Editing a minibinder against a DUF4303 protein

The target is a DUF4303 domain-containing protein from Lachnospiraceae.

Target sequence: MFDYKKFENDLVAAMETTLHNWAEEYDDIYILSLDCARDMTSVGMMANTEQHLNEESDAEDDDYWFYKYCEEEWELFEAGGLAKEISSYMRQYAEENDARFTDPETFEFTEEFDEHCDQMIDACERAIRRLRQSVHQDFPKLLLAFHIREYLDDEDRAEFFASVNSKEASKEYAAHIEDFN

Starting binder: GLIEEIVEVIEEFLDAIEEIEEDGDDDEAFDYAHNKARYELRRVARINLYKNRRDGRHYRLIFRKKDGEMYFIDLDKIENIEEFEEILKEFYSQ

Computed backbone of the complex, before any changes:
């Protein structure tokens, strides 16, 4: 049985450690995202800085919102350290349960896998909410995001973003999500 | 070896995509090819295969090395499988 509480606790620790390590080198981190692989075998943290955003685009450019909110264009990536240990646990569980999670004829994910994903998503979201509480004093304007490529749609992403960020930031995110999704 | 296994999966995937495009763009066939390659890559390496959301049917590989670094390869920019193999050799030589 996967230990979703351990997974949540380890994610909080990984994000806290990574953010503070980055903050020693970068004083203008404006966003941090937790990213999870579609097949639930890995996690990573992605972040961007105001300097990198301004180097890549200006607010008046057509592609500004893409550089601001699309994690694939950001400067900072961390999938090692604690995140590597979390990913190893995720991979081991997925491999041990391969026959339950993937149809061997179509390679489609099964209903049992979707149930596992729901629990994993809940754990990720709880971890990010806990991160907000623990870091808000030191990083009051930091935006927090969550993404699973090919799984979370625009509405899912925007809804979670609104639950952990200000109304102002949430309106901006939702207004431009088609530009960076 | 590892590189040869990755190359075999990707070559089969790209051949399948080309055949589906020639036969009339069957969405279920594209999904099957994608799912199969994703599954096979998981078993041989730390590689994720995703559709490029901005371009639709274009595909991107995301690699995670042991040190936590991430690398991207856009499969639509590769002219042939030999070029892909050389890119992989460069990645794993470091």
């Amino acid at each position: 049985m996967f230990d979703y509480k351990k997974f949540e606790n380890d994610l909080v620790a990984a994000m806290e450690t990574t953010l503070h390590n980055w903050a020693e080198e970068y004083d203008d981190i404006y966003i941090l995202s937790l990213d999870c692989a579609r097949d639930m075998t890995s996690v990573g943290m992605m972040a961007n800085t105001e300097q990198h955003l301004n180097e890549e685009s200006d607010a008046e450019d057509d592609d500004y919102w893409f550089y601001k909110y699309c994690e694939e264009e950001w400067e900072l990536f961390e999938a090692g350290g604690l995140a590597k240990e979390i990913s190893s646990y995720m991979r081991q569980y997925a491999e041990e349960n391969d026959a339950r999670f993937t149809d061997p004829e179509t390679f489609e994910f099964t209903e049992e896998f979707d149930e596992h994903c729901d629990q994993m998503i809940d754990a990720c979201e709880r971890a990010i909410r806990r991160l907000r509480q623990s870091v808000h004093q030191d990083f009051p304007k930091l935006l927090l995001a969550f993404h699973i490529r090919e799984y979370l749609d625009d509405e899912d992403r925007a809804e979670f973003f609104a639950s952990v960020n200000s109304k102002e930031a949430s309106k901006e995110y939702a207004a431009h999500i088609e530009d960076f999704n | 070896g590892l590189i040869e296994e990755i190359v075999e999966v990707i070559e089969e995937f790209l051949d399948a995509i080309e055949e589906i495009e020639e036969d009339g763009d069957d969405d279920e066939a594209f999904d099957y090819a994608h799912n199969k390659a994703r599954y096979e890559l998981r078993r041989v390496a730390r590689i994720n295969l995703y559709k490029n959301r901005r371009d639709g049917r274009h595909y991107r590989l995301i690699f995670r090395k042991k040190d936590g670094e991430m690398y991207f390869i856009d499969l639509d920019k590769i002219e042939n499988i030999e070029e892909f193999e050389e890119i992989l050799k460069e990645f794993y030589s470091q």

All structures and outcomes here are computed predictions, not experimental measurements.

Candidate 1. A45→G + N48→H + M70→I leaves the binder a stronger one, as predicted, and becomes the parent. On the first strand, H48 turns a marginal contact into packing on target A37 and a hydrogen bond to S42. In a loop, I70 keeps methionine's contacts with target M46 and F77 and adds A79. G45, like the alanine, only grazes target R91. The closer fit at 48 and 70 may help, but this candidate cannot separate the edits.

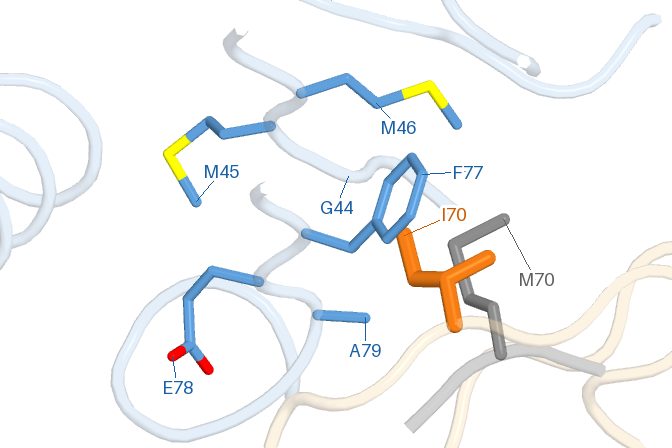
M70→I beside target M46, F77 and A79, with the old side chain gray, the new one orange and target residues blue. Each close-up shows one of several predicted models, with close polar atoms joined by dashes; the text follows the consensus of the predictions, so the two can differ.

Candidate 2. The F72→L variant is expected to lose affinity for the target, so the parent stays. On the third strand, the binder's phenylalanine packs against target E72 and F77. Leucine reaches only E72, and binder I70 loses target M46. The larger ring probably fills out this hydrophobic cluster better.

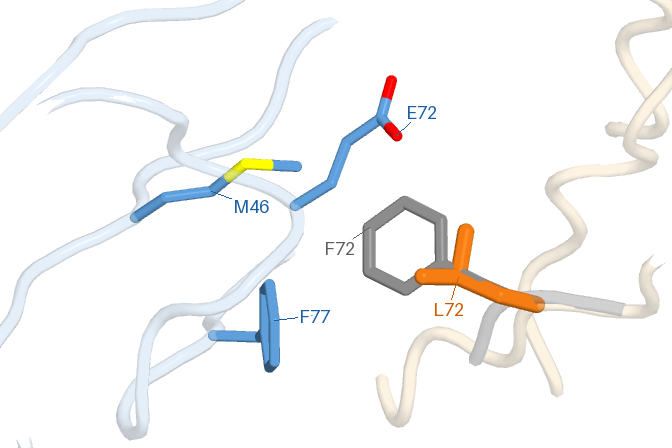
F72→L near target M46, E72 and F77.

Candidate 3. Relative to the parent, K65→E is predicted to bind far better, and it is carried forward. The loop lysine only brushes target A79, and glutamate has no stable contact, so direct contacts do not explain the gain. Elsewhere, binder R42 gains a backbone hydrogen bond with target R91, and binder R46 settles against S42 and near K84. Reversing the charge may suit a region of the target that carries K84 and R91.

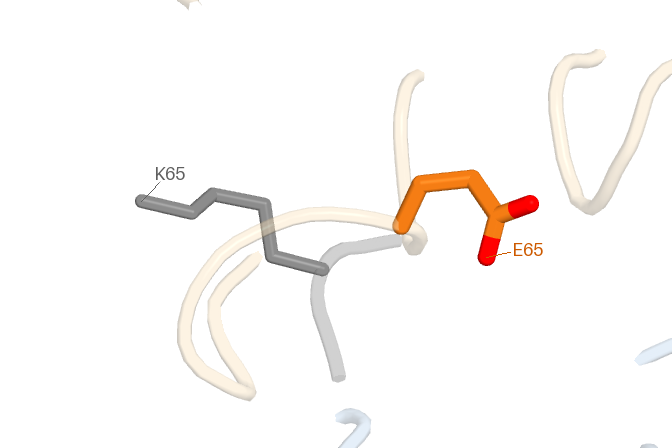
K65→E, with no target residue close enough to draw.

Candidate 4. In the model, K36→E leaves the binder holding the target far less tightly, and it is dropped. The lysine, on the second helix, packs on target F107, whereas the variant has no reliable placement on the target. Glutamate offers less hydrocarbon to lay against the ring, and may be repelled by the acidic target residues E105 and E108.

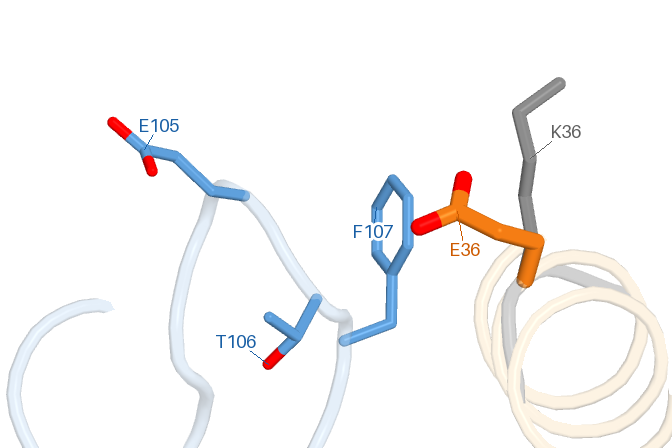
K36→E, overlaid on the parent's pose, near target E105, T106 and F107.

Candidate 5. The R46→K variant is predicted to bind the target far worse and is set aside. The loop arginine packs on target S42 and K84, despite the like charge, and hydrogen-bonds to the A79 backbone. Lysine holds none of these contacts. Since the charge is unchanged, arginine's reach and broad, hydrogen-bonding tip seem to be what count.

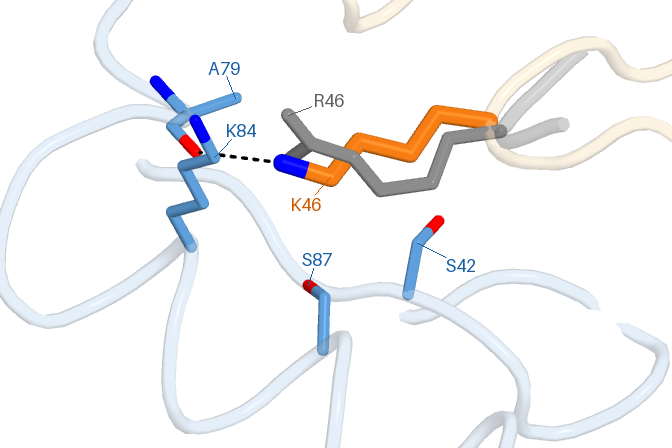
R46→K near target S42, A79, K84 and S87.

Candidate 6. With R42→Q present, the binder's hold on the target is expected to tighten, making this the new parent. Glutamine, on the second helix, still packs on target T41 but gives up a salt bridge to D98 and the backbone hydrogen bond with R91. Binder R38 gains a hydrogen bond to the target F107 backbone, and binder R46 shifts from S42 and A79 onto R91. Less positive charge near target R91 may outweigh the lost bonds.

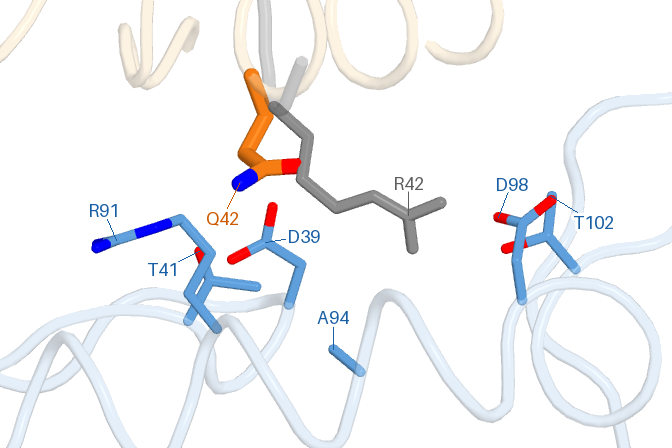
R42→Q near target T41, R91 and D98.

Candidate 7. I62→D + R64→Y + F72→R leaves a weaker predicted binder and is not kept. On the second strand, D62 largely loses isoleucine's packing on target R149, with no salt bridge in return. In the following loop, Y64 packs broadly but replaces arginine's salt bridge to target D35 with a hydrogen bond. R72 hydrogen-bonds to the target E72 backbone while abandoning M46 and F77. Any of these changes could be responsible.

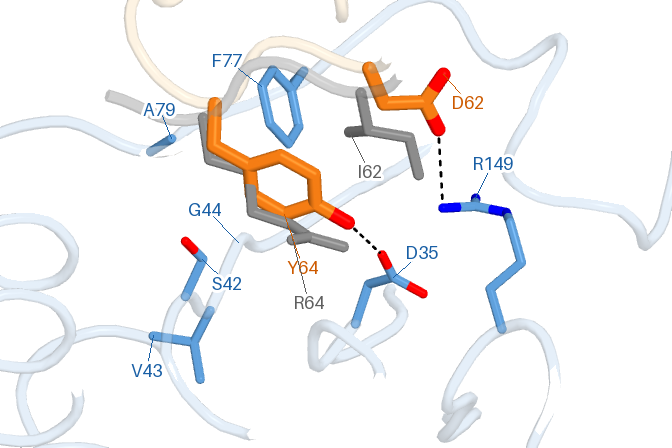
R64→Y and I62→D near target D35, S42, V43, F77 and R149.

Candidate 8. The R64→I variant is expected to lose affinity, and the parent stands. Arginine forms a salt bridge with target D35, hydrogen-bonds to S42 and packs on A37, S42 and V43. Isoleucine makes no lasting contact, which suggests that this position needs length and a polar tip. Binder E65 also loses the salt bridge to target R91 that it has in the current parent.

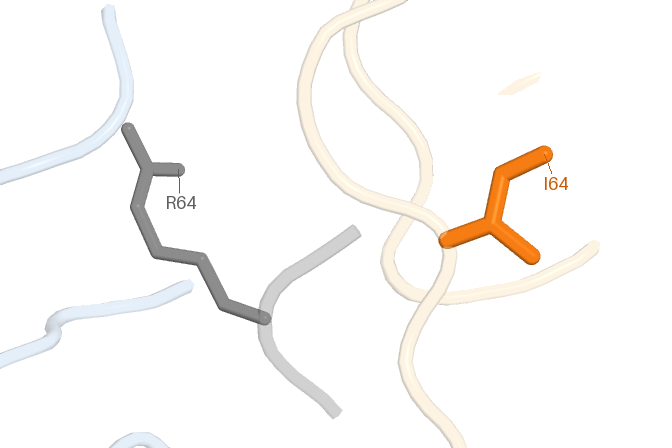
R64→I, with the parent overlaid on the variant's pose and no target residue close enough to draw.

Candidate 9. Relative to the parent, D67→S binds worse in the prediction and is dropped. Neither residue in this loop position holds a target contact, so the effect is presumably indirect. Binder R64 trades target A37 for A79, and binder E65 loses its salt bridge to R91. Aspartate may help shape the loop that presents them.

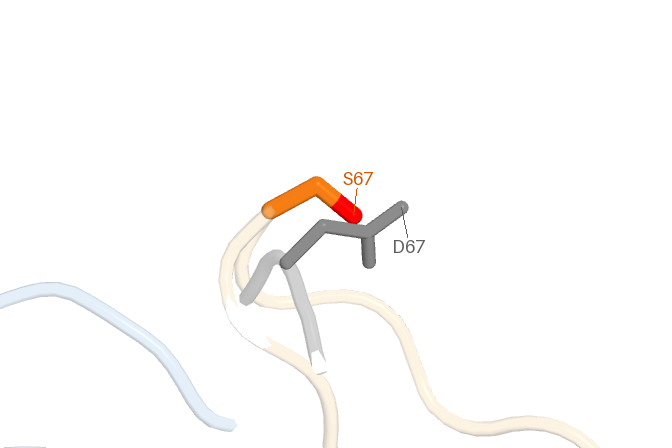
D67→S, with no target residue close enough to draw.

Candidate 10. In the model, H34→Y leaves the binder holding the target about as tightly, so the parent keeps its histidine. From the second helix, both rings hydrogen-bond to target E150. Tyrosine also packs against that residue, to no evident benefit. Either donor appears adequate.

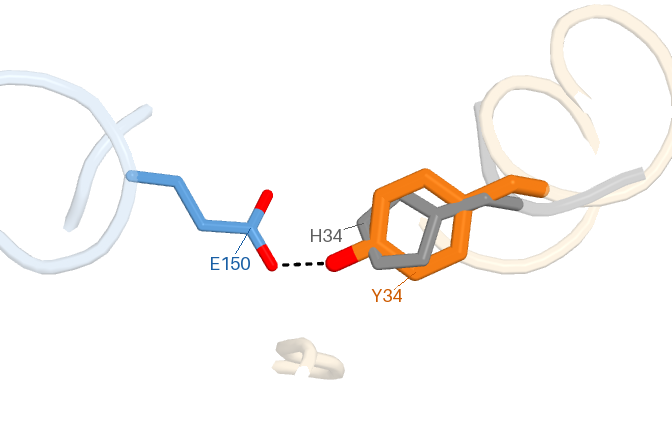
H34→Y beside target E150.

Candidate 11. The K36→F + R38→N + R53→S variant is predicted to bind far worse and is discarded. No trustworthy pose emerges. In the parent, K36 packs on target F107, while R38 hydrogen-bonds to the F107 backbone and packs on F109. The loop residue R53 only skims the target's C-terminus. The two helix edits are the likelier cause, though neither is isolated.

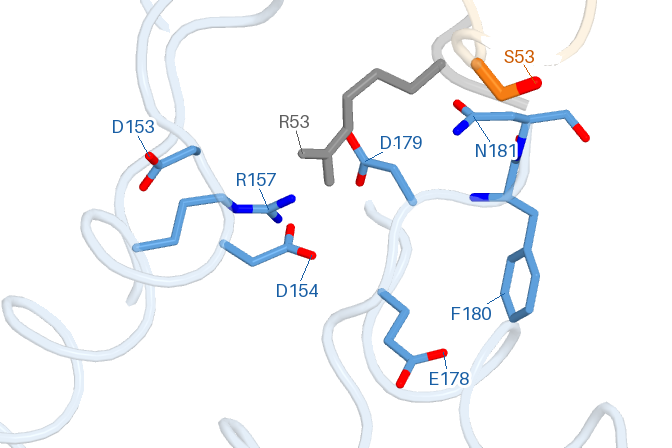
R53→S, overlaid on the parent's pose, near target D179, F180 and N181.

Candidate 12. With R53→Q present, the binder's hold on the target is expected to stay about level, and the parent is unchanged. Arginine lightly touches target D179, F180 and N181, and glutamine just N181. This peripheral position seems not to need its charge, which fits the suspicion that the helix edits matter more in candidate 11.

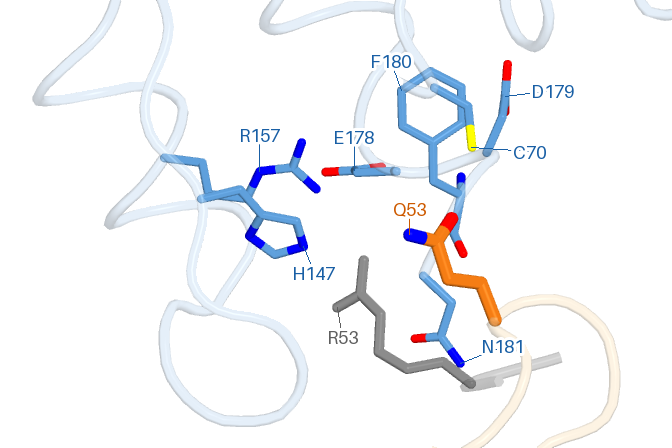
R53→Q near target D179, F180 and N181.

Candidate 13. N52→D + R54→K + E69→K leaves the binder much weaker by prediction and is not adopted. All three sit in loops. Position 52 has no stable contact either way, the slight touch at 54 moves from target F180 to N181, and 69 still only brushes target F77 and A79. Elsewhere, binder R46 leaves target R91 and binder R64 leaves A37. These small changes do not readily explain so large a loss.

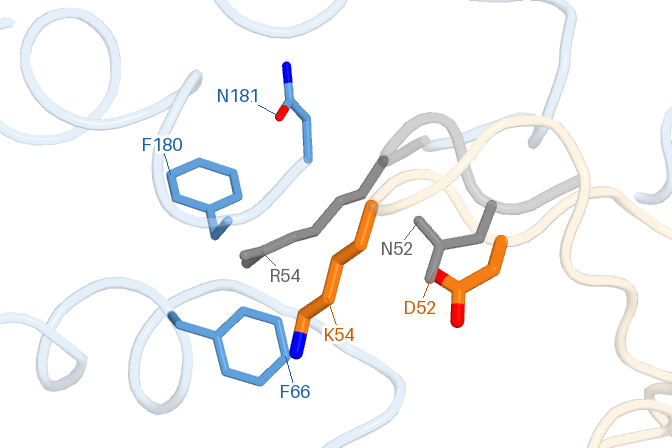
R54→K and N52→D near target F66, F180 and N181.

Candidate 14. The I70→M variant is expected to lose affinity, so isoleucine stays. This reversal isolates one edit from candidate 1. In the current parent, I70 packs on target G44, M46, F77, E78 and A79, while methionine keeps only M46 and F77. Binder R64 also slips off target A37, S42 and V43. The branched side chain probably fits this patch better and steadies its neighbor.

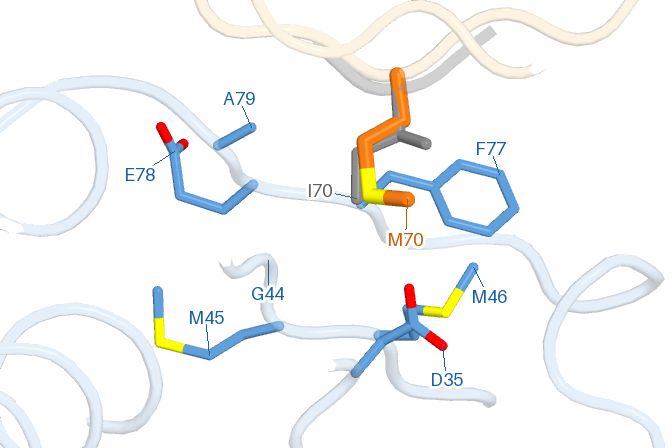
I70→M near target G44, M46, F77, E78 and A79.

Candidate 15. Relative to the parent, K66→D is predicted to bind worse and is left behind. The loop lysine has no persistent contact, and aspartate gains packing on target K84. However, binder R46 stops packing on target R91, and binder R64 loses packing on S42 and V43. The new contact may draw the loop out of a better arrangement.

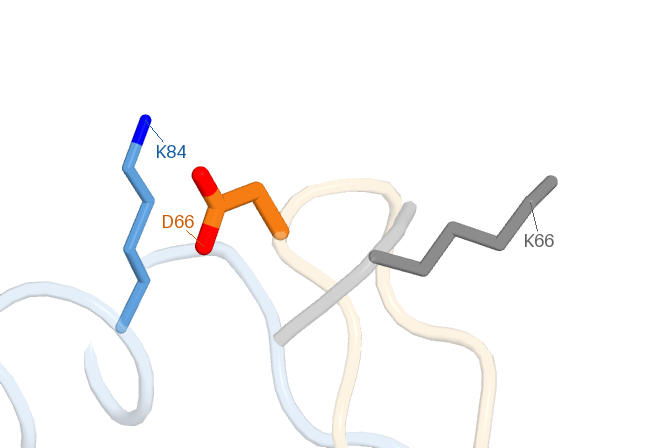
K66→D beside target K84, with the parent overlaid on the variant's pose.

Candidate 16. In the model, Y32→F + Y39→I + E65→D leaves the binder holding the target far less tightly, with no dependable pose, and the parent stays. On the parent's second helix, Y32 packs on target T106 and F107, and Y39 hydrogen-bonds to D98 while packing on D98, T102 and F107. E65 pairs with target R91. The edits remove two hydroxyls and a ring and shorten the acid, but their separate costs are unknown.

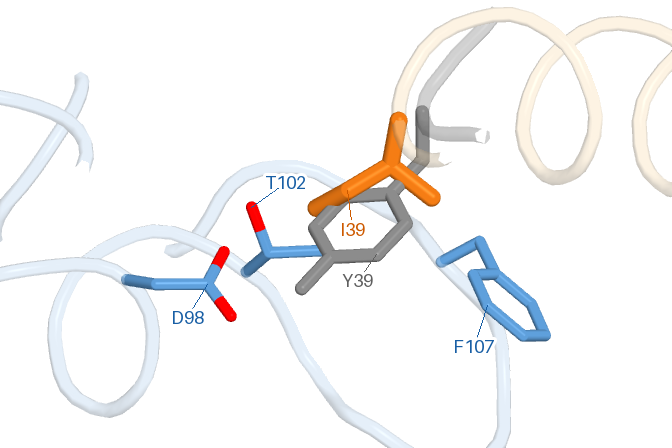
Y39→I near target D98, T102 and F107.

The best design is candidate 6, which carries R42→Q + A45→G + N48→H + K65→E + M70→I and is predicted to bind far better than the start.

Final binder: GLIEEIVEVIEEFLDAIEEIEEDGDDDEAFDYAHNKARYELQRVGRIHLYKNRRDGRHYRLIFREKDGEIYFIDLDKIENIEEFEEILKEFYSQ

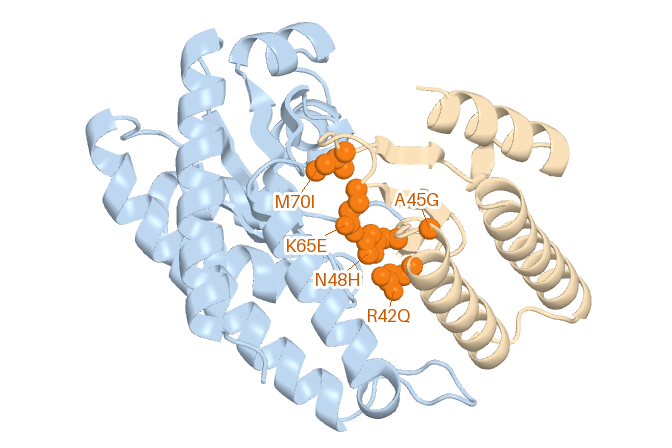
The whole final complex, with the target pale blue, the binder pale orange and side chains that differ from the start shown as orange spheres.

The predictions favor a helix that surrounds target F107 with the rings of binder Y32 and Y39 and the long side chains of K36 and R38, while Y39 and R43 engage target D98. Of those binder positions, only 36 is tested alone. At target M46 and F77, the predictions favor branched I70 and aromatic F72 on the binder. Binder H48, Y50, R60 and I62 extend the interface across target S42, E72 and R149, though their individual contributions are untested.

Preferences for charge are local. Arginine is favored at binder 64, pairing with target D35, and over lysine at 46. Near target R91, neutral Q42 and acidic E65 do better than the basic residues they replace. Binder 34 accepts histidine or tyrosine, and 53 accepts arginine or glutamine.

The predictions argue against glutamate at binder 36, leucine at 72, methionine at 70 and isoleucine at 64. They also favor leaving binder K66 and D67 alone, since loop residues without steady target contacts can still affect the neighbors that make them.